Designing a minibinder for a thioredoxin-like fold protein

A methionine on a short helix sits at the centre of the site we are studying, offering a flexible, nonpolar side chain to a partner. It belongs to our target, a thioredoxin-like fold domain-containing protein from Gammaproteobacteria, and the partner is a helical minibinder of 94 residues. Every structure and outcome here is computed, and none has been tested by experiment.

Target sequence: MRITLVKKVLADGQDCRKCRDVMERLERGDHLGRIDRILVADERNPGSAGWMVAQHYGVESAPFFVVHHDDGSEQVYTVFLAFVRDVLEPLGRPSP

Starting binder: SKTKRDMATLTKIFEKVFGKAVGKGVSKKEAKKLNKEFQKEARKAMKASPNKDAPVLAAVAIAGFKSAVKEYMKTGSPKKAAALFKQALKNFMQ

Structure prediction before any mutation:
Amino acid sequence: MRITLVKKVLADGQDCRKCRDVMERLERGDHLGRIDRILVADERNPGSAGWMVAQHYGVESAPFFVVHHDDGSEQVYTVFLAFVRDVLEPLGRPSP
Amino acid sequence: SKTKRDMATLTKIFEKVFGKAVGKGVSKKEAKKLNKEFQKEARKAMKASPNKDAPVLAAVAIAGFKSAVKEYMKTGSPKKAAALFKQALKNFMQ
């Protein structure tokens, strides 16, 4: 299983507020290590990898998650709590 | 293995997207040339990337390809279209 997070970076170079909230929640729960790739959707660069992934999956907002399973199936989570419930909780809590 | 299967999937998708573009007035000869170049660049990127990134790289390649086709239809420039596609892959690789 591979987990990709796409986060938005604003024109001023700061992460968007919702993206900061998600990153803080992932850090607080010790889940950052479960994210295999973080891609940036840069407001100043429409060719950034995060925007390309967003276009592919038809996603208009960031942050969002893409889960790639070994069998080739994929799931997109645009709601953080759904990602927590369906992906993180089944994986169990990381050790402190 | 996974790279070969992912390239086969990309080839099918690229052909479908270019088929629609030809229907909208893109030259069949030009579409075929661009498709061949884009597949070459996608294969190069997949070879240079860890196998674990192949699904995400495939997503980037498809989105970049669609953006490049739109640019070609807007500008009539295969050179600008190819540059856009190459830049999308380069942004992922960095």

In the starting model, binder V60 and A63 on helix 3 and A88 on helix 4 gather around that methionine, M52. Helix 3 also meets target Q55, H56 and Y57, while its near end reaches the strand residues R2, T4, R37 and H68. Helix 4 touches target R37, L39 and the stretch from G47 to A49. Each round makes mutations in the baseline, meaning the best binder so far.

1. Suppose P55N were present. Would the design be predicted to bind more poorly? Yes, it would. Binder P55, near the start of helix 3, rests against target H68, and with asparagine there the model finds no reliable binding arrangement. Proline offers a compact nonpolar ring and a constrained backbone, and either may be what is missed. The baseline stays.

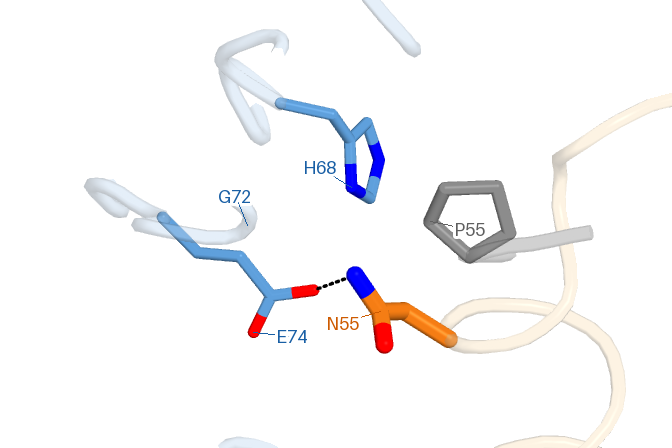
P55N near target H68, G72 and E74, with the old side chain gray, the new one orange and target residues blue. Throughout, dashed lines are the polar contacts of just the one model drawn; the text follows the consensus of the predictions, so the two can differ.

2. Can you say whether D53L with F92W raises predicted binding? It doesn't; it lowers it. Binder D53 forms salt bridges with target R2 and R37, while F92 on helix 4 lies against target R37, L39 and A49. The variant cannot be placed with confidence and is dropped. Leucine has no charge to offer the arginines, a plausible cause, though the mutations are not separated here.

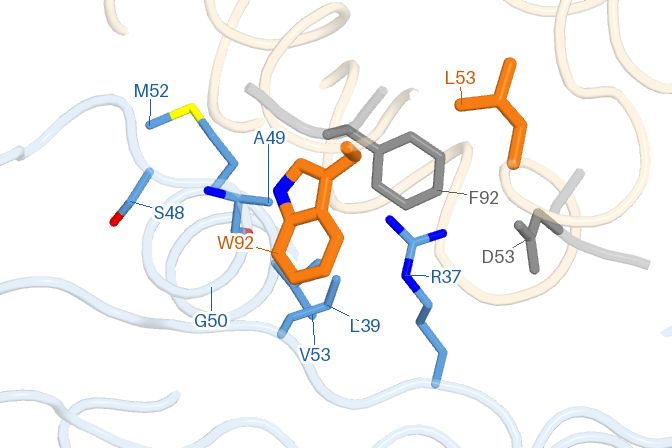
D53L and F92W laid onto the earlier pose, with target residues including R37, L39 and A49.

3. Does A63F with S67F weaken or strengthen the modelled association? It weakens it. On helix 3, A63 touches target M52 and S67 hydrogen-bonds to target Q55. With phenylalanines in their places, no convincing complex emerges. The rings may crowd the target helix, and phenylalanine cannot replace the serine's hydrogen bond. Neither mutation is kept.

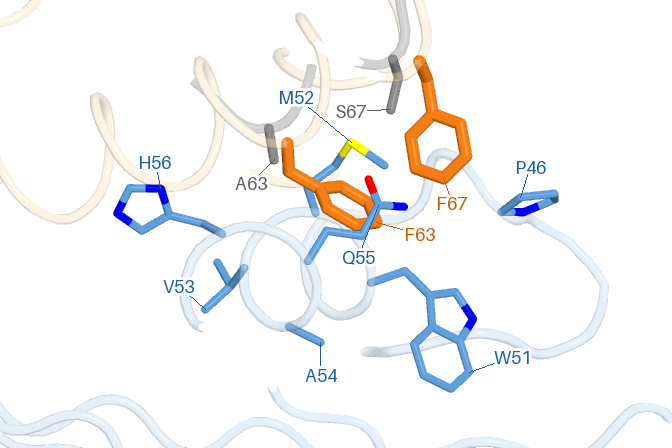
A63F and S67F laid onto the earlier pose, with target residues including M52, Q55 and H56.

4. Would P55T with N91I tighten or loosen the predicted grip? Loosen it, so the baseline stands. Besides the proline against target H68, this removes binder N91, which hydrogen-bonds to the backbone of target G47 and touches S48. The binder's placement becomes uncertain. An isoleucine side chain cannot bond to that loop, but either mutation could be responsible.

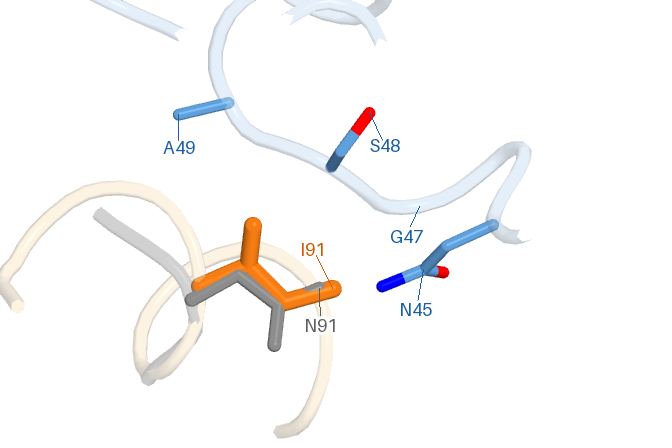
N91I laid onto the earlier pose, beside target N45, G47, S48 and A49.

5. Would you expect the A63Y variant to bind less well than the baseline? Yes, weaker binding is predicted. The alanine's methyl group sits against target M52, whereas the tyrosine variant has no dependable docked structure. A large six-membered ring probably fits badly where the helices approach each other, which could also account for round 3. Alanine stays.

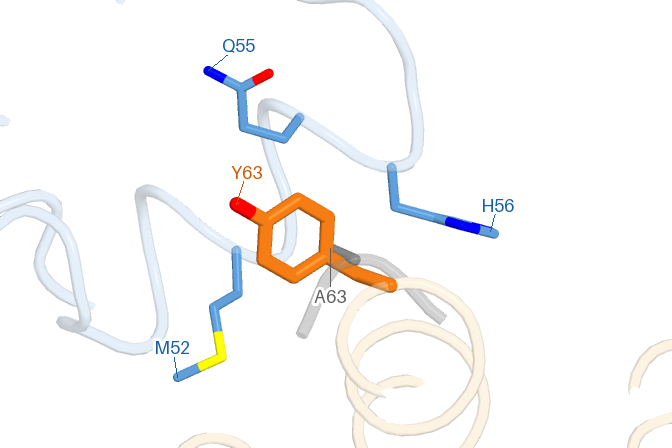
A63Y beside target M52, Q55 and H56.

6. Suppose the binder carried P55L and N91H. Would we expect poorer binding? Yes, and both are discarded. The original residues meet target H68 and the loop at G47 and S48; the variant's position is too uncertain to assign contacts. Leucine is still nonpolar and histidine can still hydrogen-bond, so shape may matter as well as chemical class at one or both positions.

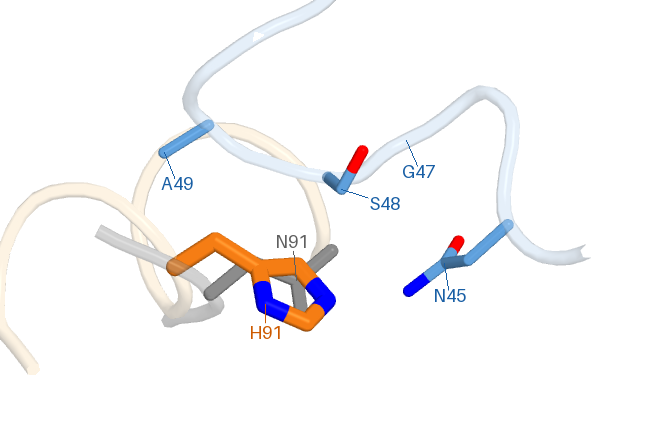
N91H laid onto the earlier pose, beside target N45, G47, S48 and A49.

7. Can you say whether V56N with A88D improves computed binding? It doesn't; it worsens it. Binder V56 touches target T4 and binder A88 touches target M52, but the variant yields no trustworthy complex. A carboxylate beside methionine would give up water without gaining a charged partner, although we cannot separate that cost from the asparagine's effect. The baseline is unchanged.

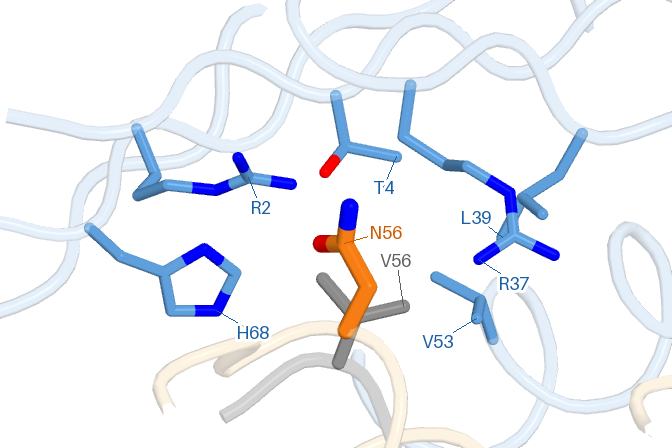
V56N laid onto the earlier pose, with target residues including T4, L39 and H68.

8. Does P55R with A59E weaken or strengthen the predicted association? It weakens it. Binder P55 against target H68, and binder A59 against target H56 and Y57, are both compact residues meeting rings. Longer, charged replacements may be hard to accommodate, but the model gives no reliable arrangement in which to check. Neither goes forward.

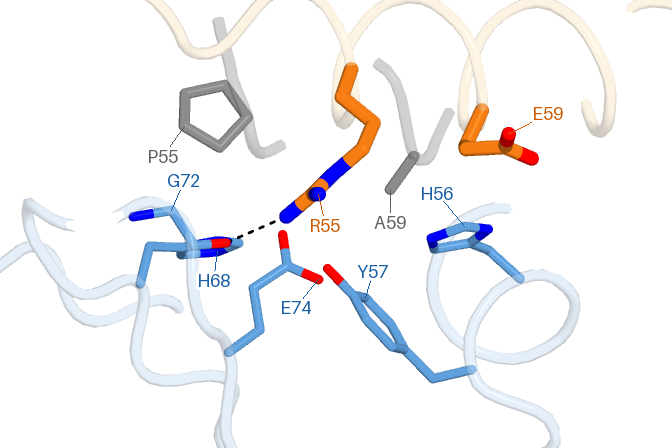
P55R and A59E with target H56, Y57, H68, G72 and E74.

9. Would S67Q tighten or loosen the modelled grip? Tighten it. Serine on helix 3 hydrogen-bonds to target Q55; glutamine keeps that bond and also lies against target M52. Its extra methylene groups seem to supply packing while its amide still serves the polar partner. S67Q joins the baseline.

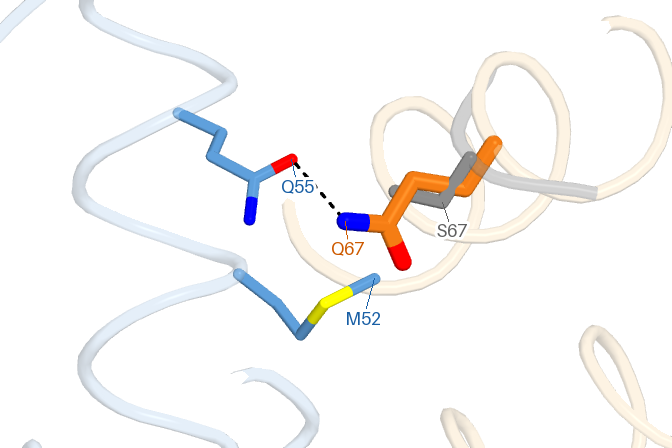
S67Q beside target M52 and Q55.

10. Would you expect K47R to bind less well than the baseline? No, comparable binding is expected. Binder position 47 lies on helix 2, where neither lysine nor arginine makes lasting contact with the target. The exchange also preserves the positive charge, so the target presumably meets much the same surface. We keep lysine.

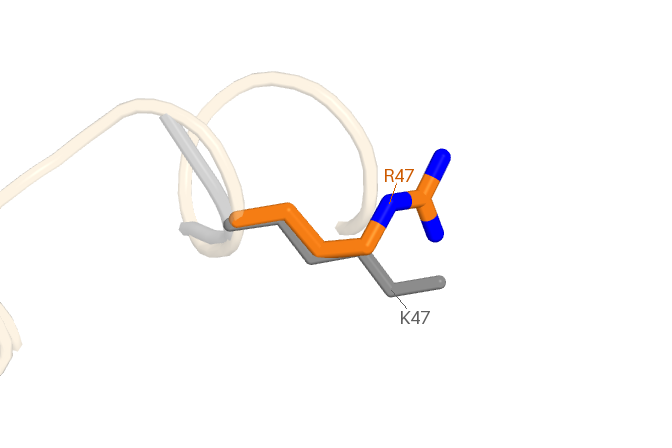
K47R, with no target residue close enough to be drawn.

11. Suppose V56D and A63E were present. Would predicted binding be poorer? No, it would be better. In this baseline, binder V56 only grazes target T4, L39, V53 and H68. Aspartate hydrogen-bonds to T4 and H68 and fits against T4 and L39. Binder E63 keeps the contact with target M52 and adds Q55, although binder A59 loses target Y57. The threonine hydroxyl and histidine ring plausibly make a good setting for a short carboxylate, but the gain belongs to the pair. Both enter the baseline.

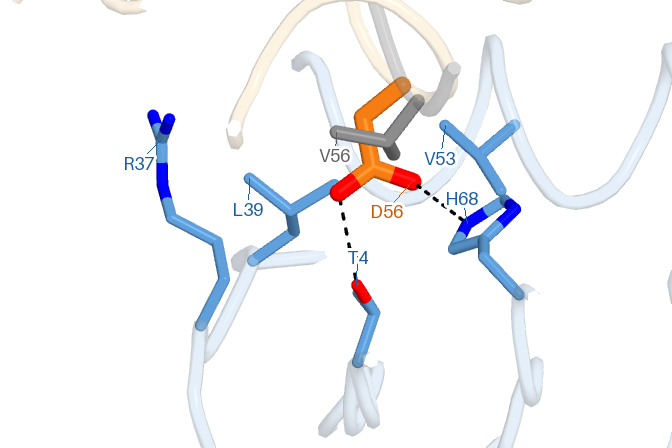
V56D among target T4, R37, L39, V53 and H68.

12. Can you say whether G64A with M93V raises predicted binding? It doesn't; the prediction is about flat. Binder position 64 on helix 3 only brushes target M52 as either glycine or alanine, and position 93 on helix 4 has no persistent contact before or after. Binder E63 picks up target H56 with no evident benefit. Neither mutation is adopted.

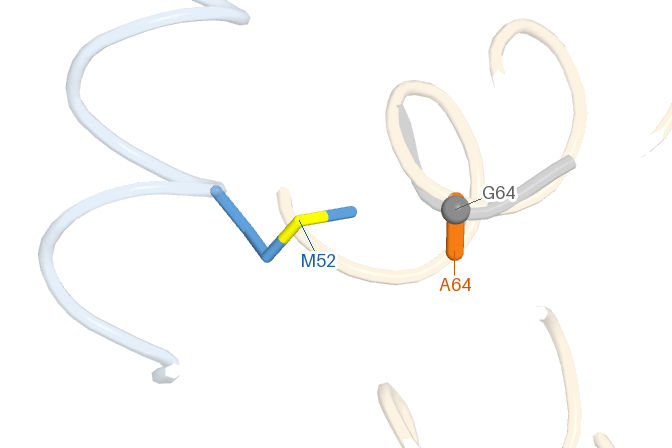
G64A beside target M52.

13. Does G25E with A88L weaken or strengthen the computed association? It strengthens it greatly. Binder A88 scarcely reaches target M52 in this baseline, whereas leucine settles against both M52 and G47. Elsewhere, binder V60 gains target A49 and binder E63 gains target H56; binder F92 loses A49, and the positive charge of binder K52 is no longer close to that of target R2. Position 25, in a binder loop, makes no lasting contact either way. Leucine filling space beside the methionine is thus the likelier explanation, though it is not tested alone. Both mutations are carried forward.

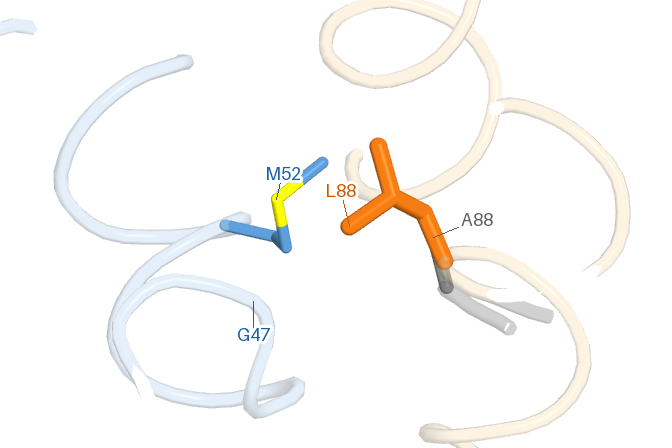
A88L beside target G47 and M52.

14. Would F92W alone tighten or loosen the predicted grip? Neither, most likely. Binder F92 now rests on target R37; tryptophan also reaches target L39, and binder D53 adds packing against R37. The extra contact brings no clear advantage, so F92 stays. This tolerance points toward D53L as the trouble in round 2, although the baseline has changed since.

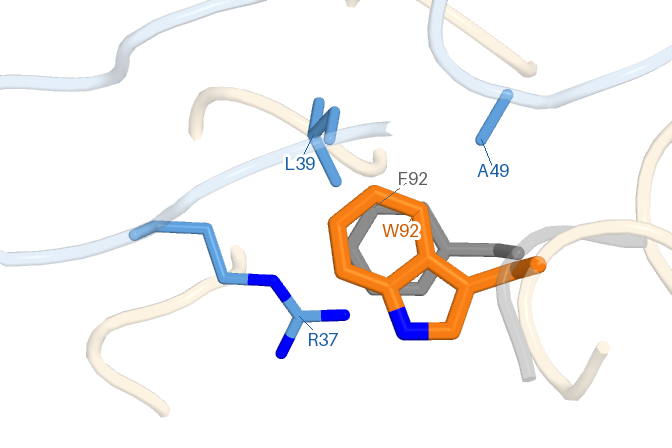
F92W beside target R37, L39 and A49.

15. Would you expect the variant with N91S and F92M to bind less well than the baseline? Yes, far weaker binding is predicted. These helix 4 positions supply the hydrogen bond to the backbone of target G47 and the ring against target R37. With both replaced, the model cannot settle on a complex. Serine may be too short, and methionine lacks a flat face for arginine, but their shares of the loss are unknown. Both are rejected.

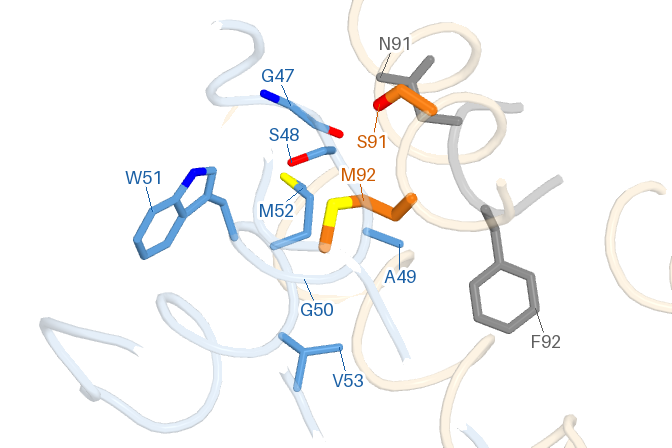
N91S and F92M laid onto the earlier pose, beside target G47 through V53.

16. Suppose we had R43K and V60I. Would modelled binding be poorer? No, about as good as before. On helix 2, binder R43 skims target H56 and E74, and lysine skims only E74. On helix 3, isoleucine keeps the valine's contacts with target A49 and M52 and adds V53. There appears to be room for the extra carbon but little reward, and the baseline holds.

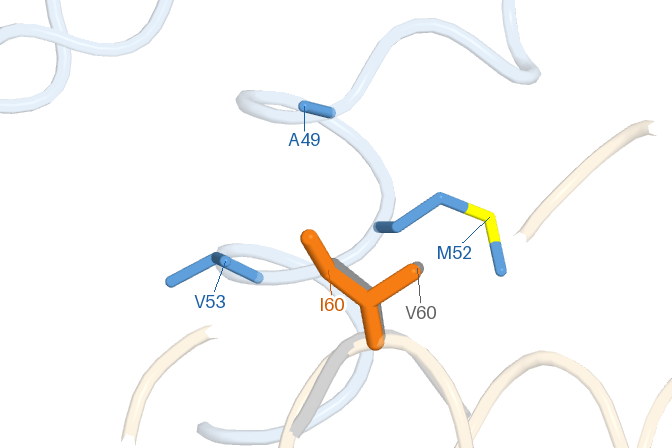
V60I beside target A49, M52 and V53.

17. Can you say whether K52Y with D56F raises predicted binding? It doesn't; it lowers it sharply. Tyrosine in the binder loop still touches target R2, but the backbone hydrogen bond is gone. Phenylalanine contacts target T4, L39, V53, V66 and H68, yet forfeits the aspartate's hydrogen bonds. Binder D53 loses its salt bridge to R2, and binder V60 and E63 lose target A49 and M52, respectively. New contacts, from binder D53 to target R37, E63 to H56 and F92 to A49, do not compensate. The polar bonds to the strands seem worth more than added packing, and neither mutation is kept.

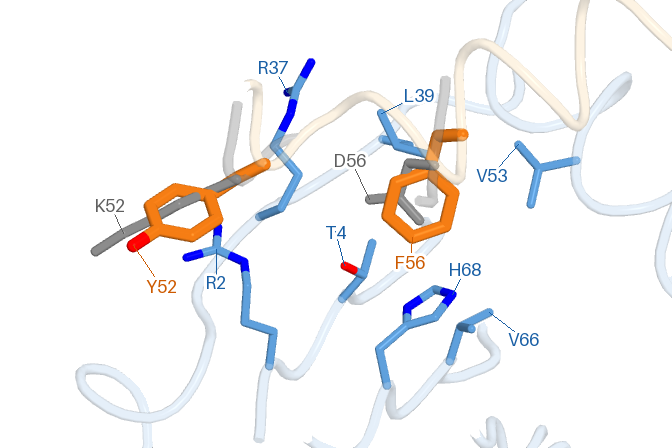
K52Y and D56F with target residues including R2, T4, L39 and H68.

18. Does E63H weaken or strengthen the modelled association? It does neither appreciably. Histidine touches target M52, Q55 and H56 just as glutamate does, while binder Q67 loses its contact with M52 and its bond to Q55. The contacts do not explain why those losses cost so little. A negative charge at binder position 63 appears unnecessary, but E63 remains.

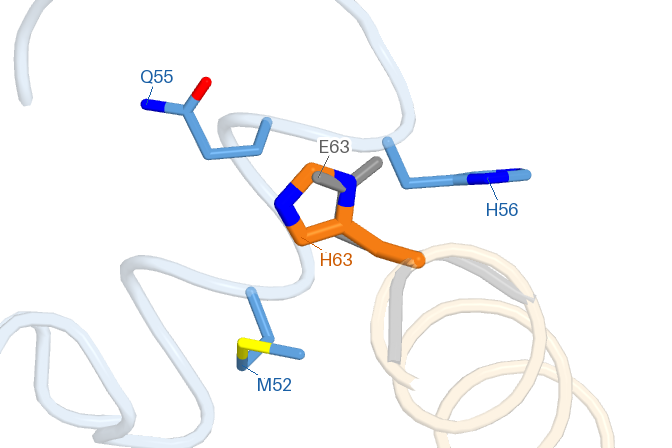
E63H beside target M52, Q55 and H56.

19. Would P55T alone tighten or loosen the predicted grip? Loosen it, by a wide margin. Proline still lies against target H68 in the baseline, and the threonine variant has no credible placement. Threonine is similar in size, which suggests that proline's ring or its hold on the start of helix 3 is what matters. P55 stays.

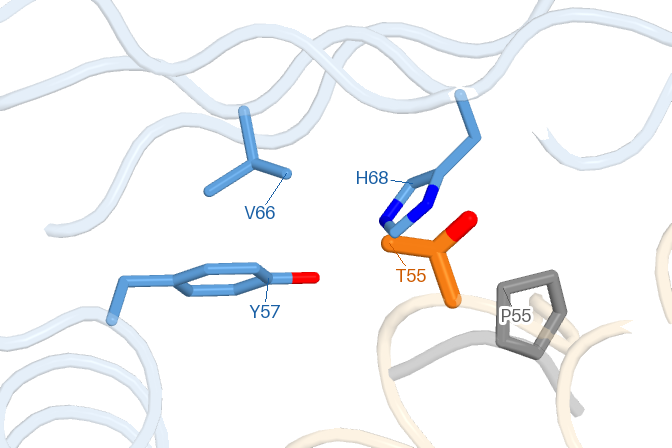
P55T laid onto the earlier pose, beside target Y57, V66 and H68.

The best design is the one from round 13. It carries G25E, V56D, A63E, S67Q and A88L, has a confidently modelled interface, and is predicted to bind far better than the start.

Final binder: SKTKRDMATLTKIFEKVFGKAVGKEVSKKEAKKLNKEFQKEARKAMKASPNKDAPDLAAVAIEGFKQAVKEYMKTGSPKKAAALFKQLLKNFMQ

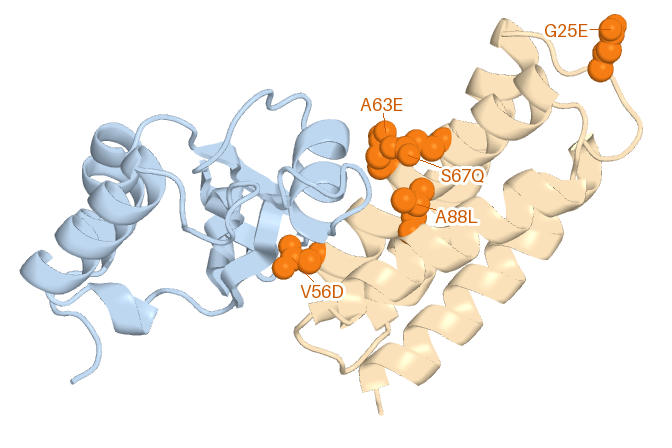
The final complex, with the target pale blue, the binder pale orange and side chains that differ from the start as orange spheres.

So what does this target want? Around target M52, the predictions favor moderately sized side chains: leucine at binder position 88, valine or isoleucine at 60, glutamate or histidine at 63, and glutamine at 67, which can also bond to target Q55. Along the strands they favor polar partners, with binder K52 making a backbone hydrogen bond to target R2, binder D53 pairing with target R2 and R37, and binder D56 bonding to target T4 and H68. They also favor keeping proline at 55, asparagine at 91 for the backbone of target G47, and an aromatic ring at 92 against target R37. Several of these preferences, including those at 52, 53, 56, 88 and 91, rest on paired mutations and are less certain.

The predictions argue most clearly against replacing binder P55 or putting tyrosine at 63. More tentatively, they discourage phenylalanine at 56, 63 or 67, an acid at 59 or 88, and any trade of hydrogen bonds or salt bridges for nonpolar bulk.